The binder covers a patch of a bacterial YjbQ family protein where a beta strand near the end of the chain runs beside a helix and the short loop that follows it. The strand offers backbone groups for hydrogen bonding, and the side chains around it form a partly hydrophobic surface.

The target sequence: MQTQSARQFIDVTARVEAIILRSGVSQGWVSVFSKHTTAAVIIQENEPLLLEDMNALLERLSSTGGDYEHNDMSRRTGPMEPEECANGHAHCQHLLLGSSENIPIAGGRLELGRWQRVFVLELDRGRNRSVVVQVFGA

The starting design, a minibinder of 91 residues: GSSSDLFFLTVRADLDDNPNFEYRPPGSNRAVYYNPTAKTARVRGADGSDLSDSSELTNVDLEDLADLLRSVFPDAIDASVEDDRLRIRPR

The two are predicted to dock like this:
């Protein structure tokens, strides 16, 4: 899936439900898993003012302009993507959020509460992201 | 009837506009891949390798997919199409 910007909250609930429906599985659970350490999967309310509050919280806890050892490219010894930018904030925010959510399925639908939505949260910059939807059951 | 309680099937797809589905019952040495937008299917080995006789199938509608799943997984899956939707049950 393509993301557009840092701190983009993408409500993927309908897309996950469509995958479950097309899978033929009617009960069990689903894992929604981000394959990236700078894009998270969370469950929260989709309310615009709350999204602003959550964005402000992440900035306060792990600021974009903060000083991160990971951003010192001259000291990096492991693999790097050729286009990697300063992203220490995104990694630290990801640590607080996580890569996946696991949701029960009944009647071919997600057993979400009234206010719960599944988000993919871009923490770094707009780019293509691999998010796996894995359905277990029948 | 003979239906068991929970049947453990893994169905995997990427979250995008054109997802590919992977069907893999527990312990199977094969998986079925289906793209519902392109209507293509393929059978591959459990490690994702391409088998010599697993040509890509085209024009695969849901009834064809149900037939394929029953053929590849005869001891694990009973599949049918109801209301234009795939339905999977344990065998």
């Amino acid at each position: 899936m393509q993301t557009q910007s840092a701190r983009q909250f993408i409500d993927v609930t309908a897309r996950v439900e469509a995958i479950i429906l097309r899978s033929g599985v009617s009960q069990g659970w689903v894992s929604v898993f981000s394959k990236h350490t700078t894009a998270a999967v969370i469950i929260q309310e989709n309310e615009p003012l709350l999204l602003e509050d959550m964005n402000a919280l992440l900035e306060r806890l792990s600021s974009t302009g903060g000083d991160y050892e990971h951003n010192d490219m001259s000291r990096r010894t492991g693999p790097m993507e050729p286009e990697e930018c300063a992203n220490g904030h995104a990694h630290c925010q990801h640590l607080l959020l996580g890569s996946s959510e696991n949701i029960p399925i009944a009647g071919g639908r997600l057993e979400l509460g009234r206010w719960q939505r599944v988000f993919v949260l871009e923490l770094d910059r707009g780019r293509n992201r691999s998010v796996v939807v894995q359905v277990f059951g029948a | 009837g003979s239906s068991s309680d929970l049947f453990f099937l893994t169905v995997r797809a990427d979250l995008d506009d054109n997802p590919n589905f992977e069907y893999r019952p527990p312990g199977s040495n094969r998986a079925v891949y289906y793209n519902p937008t392109a209507k293509t299917a393929r059978v591959r080995g459990a490690d994702g390798s391409d088998l010599s006789d697993s040509s890509e199938l085209t024009n695969v509608d849901l009834e064809d997919l149900a037939d394929l799943l029953r053929s590849v997984f005869p001891d694990a899956i009973d599949a049918s199409v109801e209301d234009d939707r795939l339905r999977i049950r344990p065998r």

None of these binders has been made or tested, so every structure and every effect on binding is a prediction.

At the start, the binder's first strand pairs with the target's: binder L9, V11 and A13 make backbone hydrogen bonds to target G137, V135 and V133. The binder's second strand meets the helix, and its sixth reaches the loop at target G24. Each round makes one change to the running best, which begins as this design.

## Round 1: Position 14

The first change is D to E at position 14, in the binder's first strand, where the aspartate only grazes target I19, V131 and V132. Relative to the running best, predicted binding stays about the same.

The glutamate brushes target I19, S130 and V131. It keeps the negative charge and adds one methylene, and trading one faint set of contacts for another seems to matter little here. The running best keeps D14.

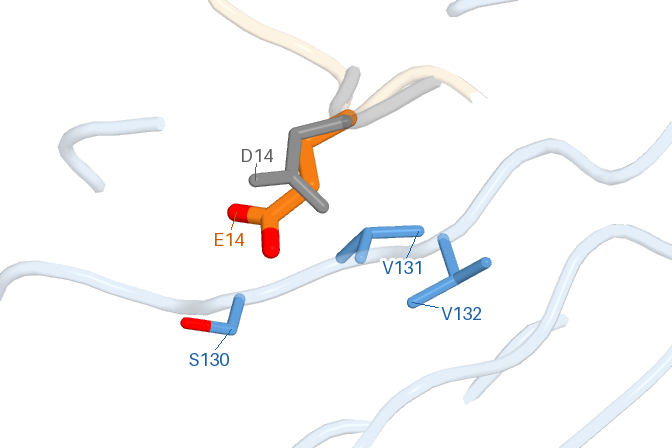
D to E at position 14 near target S130, V131 and V132, with the old side chain in gray, the new one in orange and target residues in blue. Throughout, dashed lines are the polar contacts of just the one model drawn; some don't hold up in repeat predictions, and the text doesn't count them.

## Round 2: Position 15

Next comes L to N at position 15, in the loop just past the first strand. The leucine nestles among target M1, V12, R15, V131 and V133, and its backbone hydrogen-bonds to V131. The prediction for this change is far worse binding.

The variant has no reliable placement on the target. Asparagine is close to leucine in size but polar, and burying its amide among largely hydrophobic neighbors would probably cost more than it returns. L15 stays.

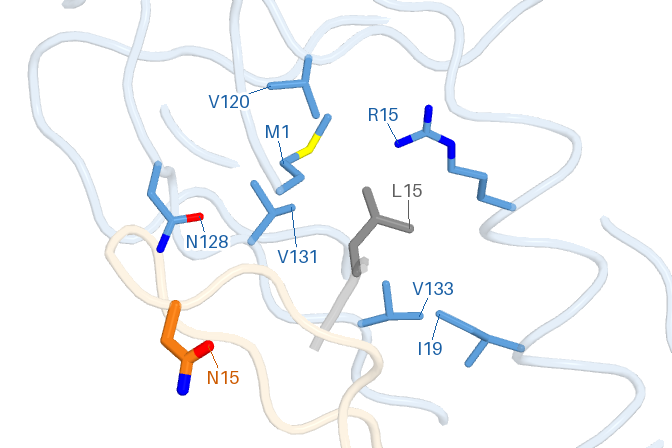
L to N at position 15, overlaid on the earlier design's pose, with target M1, R15, I19, V120, V131 and V133.

## Round 3: Position 37

This round changes T to I at position 37, a binder loop residue with no consistent contact with the target. Predicted binding is greatly weakened relative to the running best.

No dependable bound structure emerges, and the contacts do not explain why. Threonine's hydroxyl may help hold the binder's own loop in shape, which isoleucine could not do in the same way. The threonine is kept.

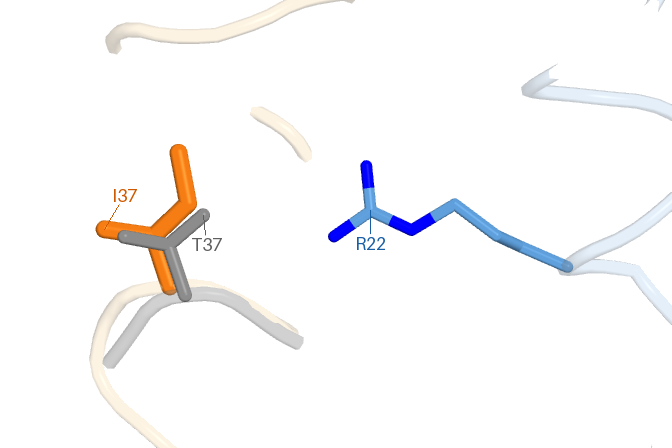
T to I at position 37, overlaid on the earlier design's pose, with target R22.

## Round 4: Position 9

The change is L to A at position 9, in the first strand. The leucine's contact with the target is a backbone hydrogen bond to G137. The model suggests that alanine leaves affinity lower than before.

A9 makes the same hydrogen bond, so the contacts alone do not account for the drop. The larger hydrophobic side chain may support the strand, and alanine is also less inclined to form strands. The running best retains L9.

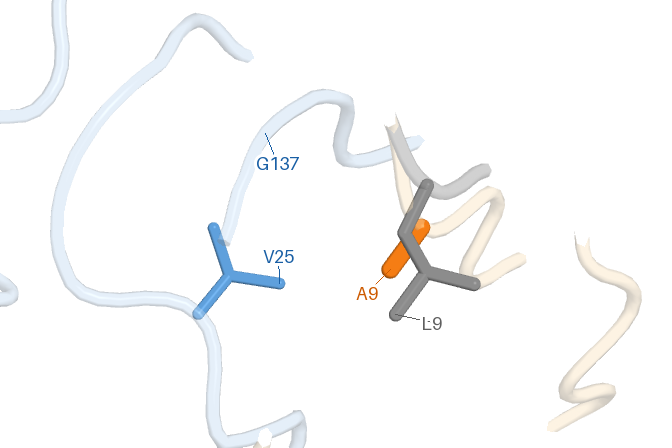
L to A at position 9, with target V25 and G137.

## Round 5: Position 21

In the binder's second strand, the change is F to Y at position 21. The phenylalanine lies against I19, R22 and S23 of the target helix. Compared with the running best, predicted binding deteriorates.

The tyrosine still meets target I19 and R22 but loses S23. Its only addition is a hydroxyl, which needs both room and a hydrogen-bonding partner and may nudge the ring out of its seat. F21 remains.

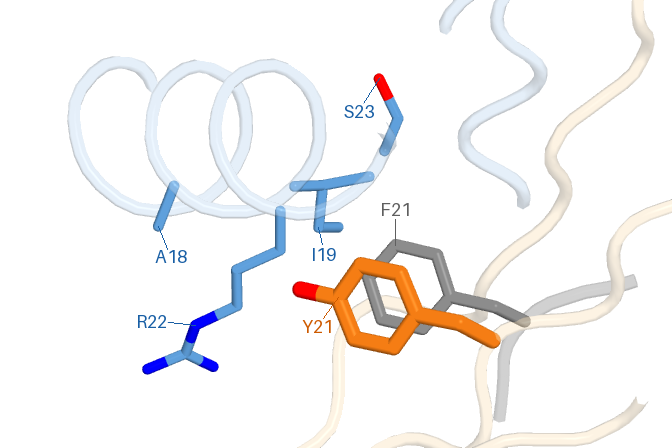
F to Y at position 21, with target A18, I19, R22 and S23.

## Round 6: Position 36

Here the change is P to T at position 36, in a binder loop that the proline brings into glancing contact with target R22. The computed verdict on binding is far worse.

The model cannot settle on a complex. So faint a contact is unlikely to explain this. More plausibly, the proline ring restrains the loop's backbone and threonine lets it loosen. The change is dropped.

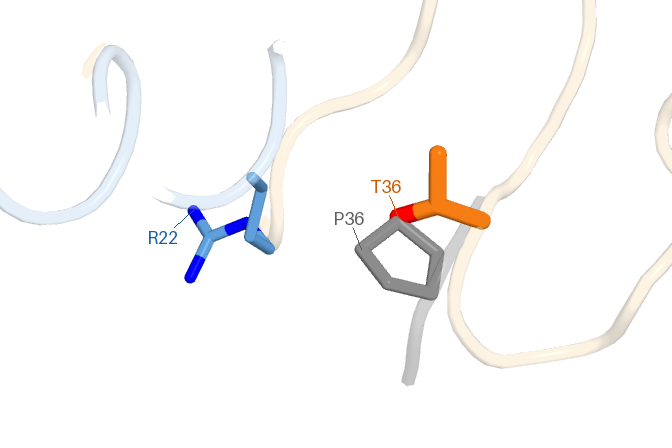
P to T at position 36, with target R22.

## Round 7: Position 88

The sixth strand receives I to H at position 88. The isoleucine rests on target G24 and shares a backbone hydrogen bond with it. Binding is predicted to weaken relative to the running best.

The histidine hydrogen-bonds to the backbone of target S23 and G24 and leans on G24 and V25. Elsewhere, binder F8 gains contact with target G137. These additions do not pay off, perhaps because a flat, polar ring suits the spot less well than a branched hydrophobic side chain. The design keeps I88.

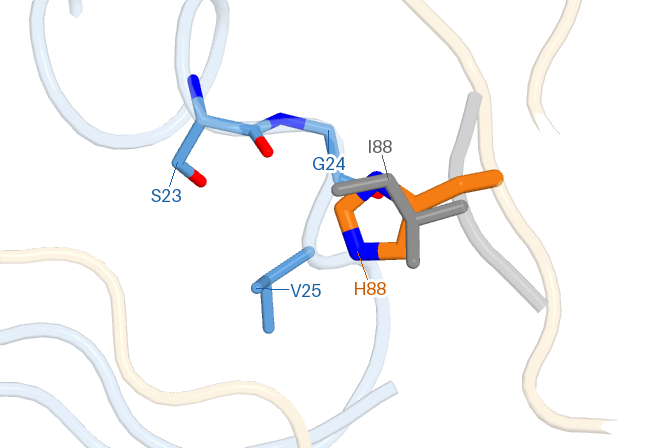
I to H at position 88, with target S23, G24 and V25.

## Round 8: Position 12

Back in the first strand, the change is R to I at position 12. The arginine lies along target V132, with its positive charge close to that of target K35. The model suggests that isoleucine leaves affinity far lower.

The variant finds no trustworthy binding position. Removing a charge from beside a like charge would ordinarily help, so the contacts leave this result unexplained. Arginine may be useful because its long stem can cover V132 while its tip stays in water. R12 stays.

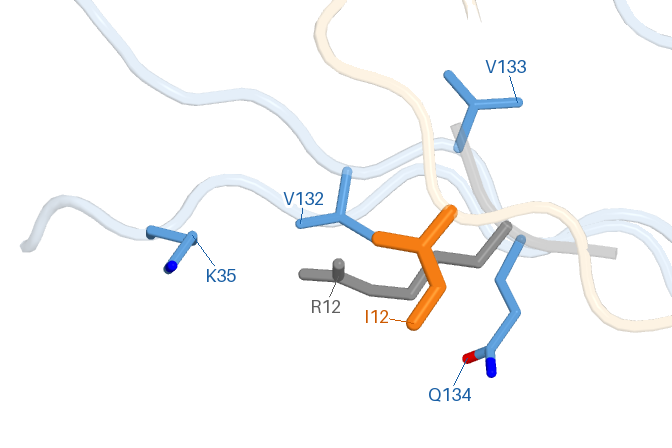
R to I at position 12, with target K35, V132, V133 and Q134.

## Round 9: Position 10

This round tries T to K at position 10, where the threonine in the first strand sits against target Q134. Relative to the running best, modelled binding deteriorates sharply.

The predicted complex is too uncertain to read contacts from. Threonine branches at its beta carbon, which favors a strand, while lysine is long, flexible and charged. The swap may unsettle the pairing with the target, and it is not carried forward.

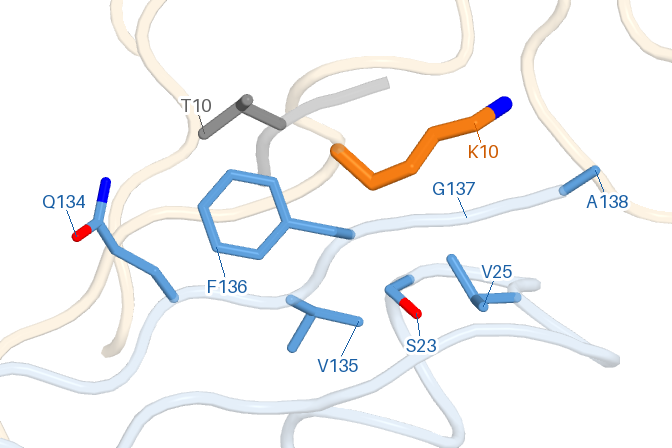
T to K at position 10, with target Q134, V135, F136 and G137 among the residues drawn.

## Round 10: Position 15

The change is L to W at position 15, replacing the leucine tucked among target M1, V12, R15, V131 and V133. For predicted binding, the call is far worse.

No convincing bound arrangement appears. Tryptophan is hydrophobic, but its double ring is probably too bulky for the space. Together with the asparagine result, this suggests a pocket that selects for both size and nonpolar character. The leucine remains.

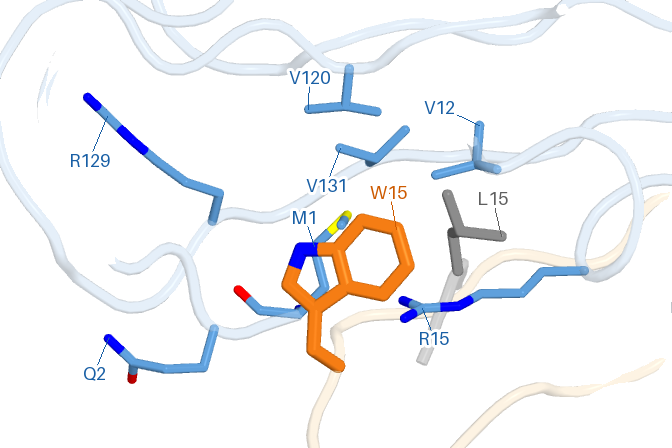
L to W at position 15, overlaid on the earlier design's pose, with target M1, V12, R15, V120 and V131.

## Round 11: Position 86

Next is L to M at position 86, in the sixth strand, where the leucine covers target G24. Computed binding is weakened relative to the running best.

Methionine touches the same glycine, so no lost contact explains the difference. Glycine has no side chain, and a branched leucine may sit more snugly over its exposed backbone than a flexible methionine does. L86 is retained.

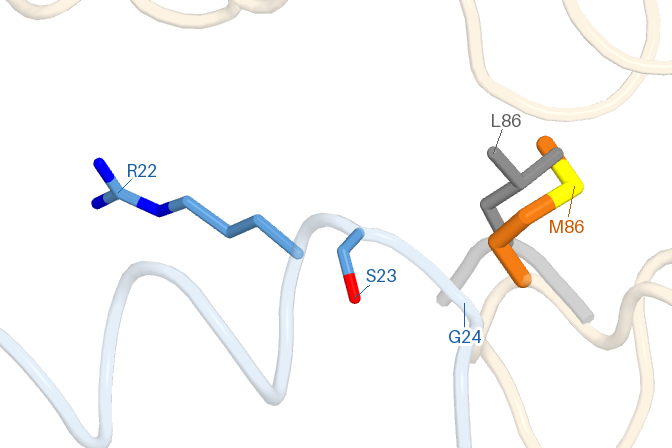
L to M at position 86, with target R22, S23 and G24.

## Round 12: Position 12

This round makes the change R to L at position 12, replacing the arginine that contacts target V132 and approaches K35. The model suggests that this leaves affinity much lower than before.

The binder's placement becomes unreliable. Leucine lacks isoleucine's branch next to the backbone, so that feature alone is unlikely to be the trouble. Both side chains are shorter than arginine and lack its polar end. The arginine is kept.

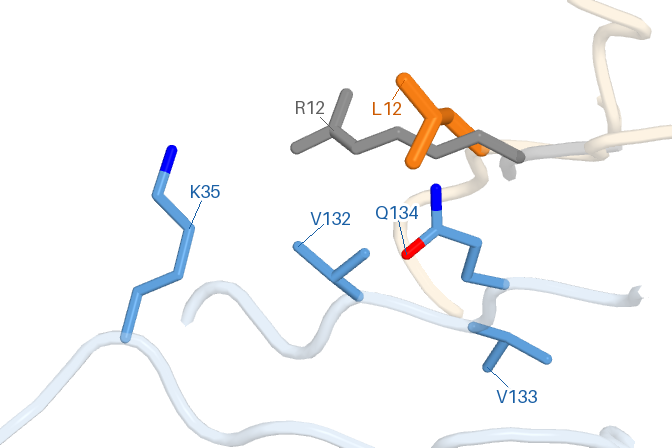
R to L at position 12, with target K35, V132, V133 and Q134.

## Round 13: Position 12

At the same site, the change is R to W at position 12, again removing the arginine beside target V132 and K35. Against the running best, predicted binding falls steeply.

The model offers no credible complex, so bulk does not stand in for arginine either. All three replacements are uncharged and largely hydrophobic, which suggests a need for a flexible, water-friendly side chain. Whether the charge itself matters is unresolved. R12 stays in place.

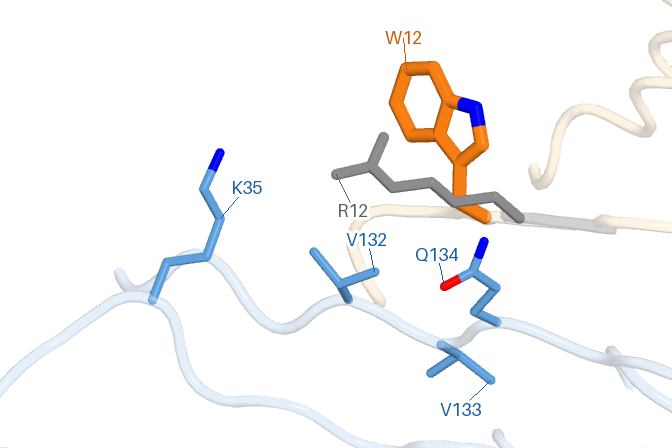
R to W at position 12, with target K35, V132, V133 and Q134.

## Round 14: Position 88

The change is I to V at position 88, where the isoleucine contacts target G24 through close packing and a backbone hydrogen bond. The prediction is far better binding.

Valine keeps both interactions and also reaches target V25. Histidine touched V25 too, so that contact cannot be the whole story. Valine preserves isoleucine's hydrophobic, strand-favoring branch with one carbon fewer, which may let the strand settle closer to the target loop. The V88 design becomes the running best.

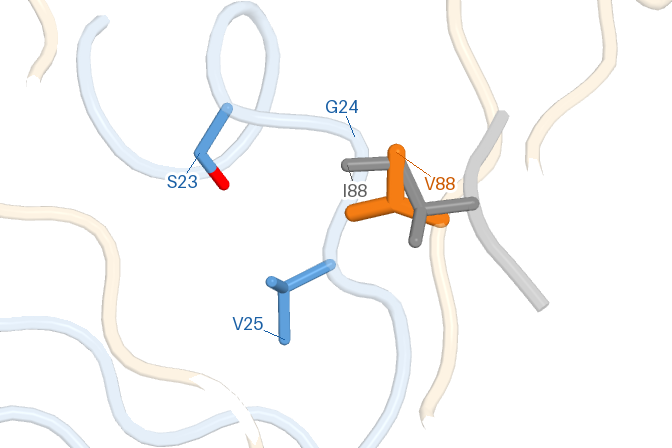
I to V at position 88, with target S23, G24 and V25.

## Round 15: Position 14

With V88 in place, this round repeats D to E at position 14. The aspartate makes only light contact with target I19, V131 and V132. Predicted binding is improved relative to the running best.

The glutamate again skims target I19, S130 and V131, but this time neighboring binder L15 gains a backbone hydrogen bond to target M1. The benefit may come from how the adjoining loop sits. Since the same change was neutral in round 1, its value appears to depend on the rest of the design. E14 joins V88 in the running best.

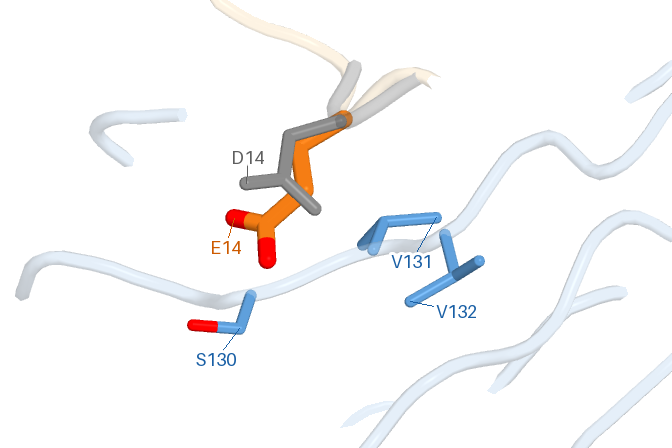
D to E at position 14 in the V88 design, with target S130, V131 and V132.

## Round 16: Position 14

Now the change is E to I at position 14, replacing the glutamate that brushes target I19, S130 and V131. The model suggests that isoleucine leaves affinity far lower than before.

I14 presses against target V132, but contacts disappear at the other end of the strand. Binder F7 loses target W29 and F136, and binder F8 loses its backbone hydrogen bond to target G137. A new hydrophobic contact may pull the strand out of its favored position, in a way that neither acidic residue does. The running best keeps E14.

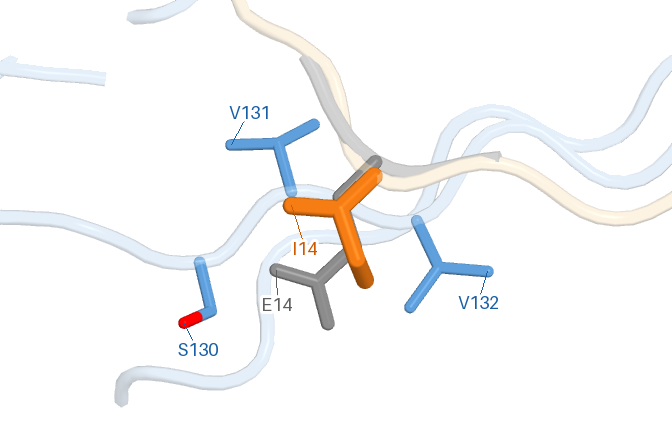
E to I at position 14, with target S130, V131 and V132.

## Round 17: Position 9

This round changes L to E at position 9, where the leucine's backbone hydrogen-bonds to target G137. Relative to the running best, predicted binding deteriorates badly.

The variant has no well-defined place on the target. Glutamate could in principle make the same backbone bond, so the side chain is the likely cause. As with alanine, hydrophobic bulk is lost, and here a charge is added to a spot that may be sheltered from water. L9 is kept.

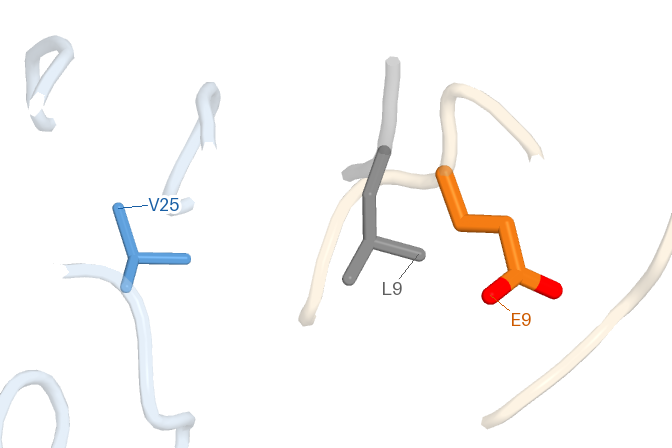
L to E at position 9, with target V25.

## What this target wants

The best design overall carries I to V at position 88 and D to E at position 14. It is predicted to bind far better than the start, and its modelled interface is confident.

Its sequence: GSSSDLFFLTVRAELDDNPNFEYRPPGSNRAVYYNPTAKTARVRGADGSDLSDSSELTNVDLEDLADLLRSVFPDAIDASVEDDRLRVRPR

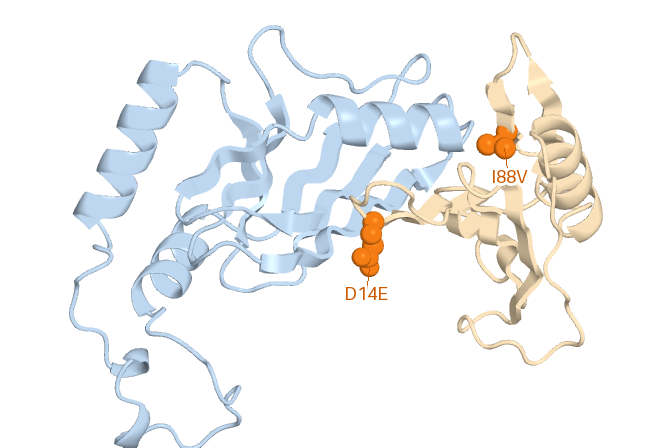
The whole final complex, with the target in pale blue, the binder in pale orange and the side chains that differ from the start as orange spheres.

The predictions favor a binder that pairs with the target strand from V131 to G137, through the backbones of binder F8, L9, V11, A13 and L15. At one end, binder F7 lies against target W29 and F136. At the other, binder L15 and D16 hydrogen-bond to the backbone of target M1. Along this stretch, the favored side chains are a hydrophobic leucine at 9, a compact threonine at 10, a long, polar arginine at 12 and an acidic residue at 14, with glutamate preferred once V88 is present. Position 15 calls for a medium-sized hydrophobic residue such as leucine.

Against the target helix, the predictions favor phenylalanine over tyrosine at binder position 21, with binder Y23 hydrogen-bonding to the backbone of target R22 and S23. Over target G24 and V25, they favor branched hydrophobic residues: leucine at 86 and the smaller valine at 88.

The changes they disfavor are hydrophobic replacements at 12 and 14, a charge at 9 or 10, a small side chain at 9, and polar or oversized residues at 15 and 88. Binder P36 and T37 are also best preserved, even though they have little or no contact with the target.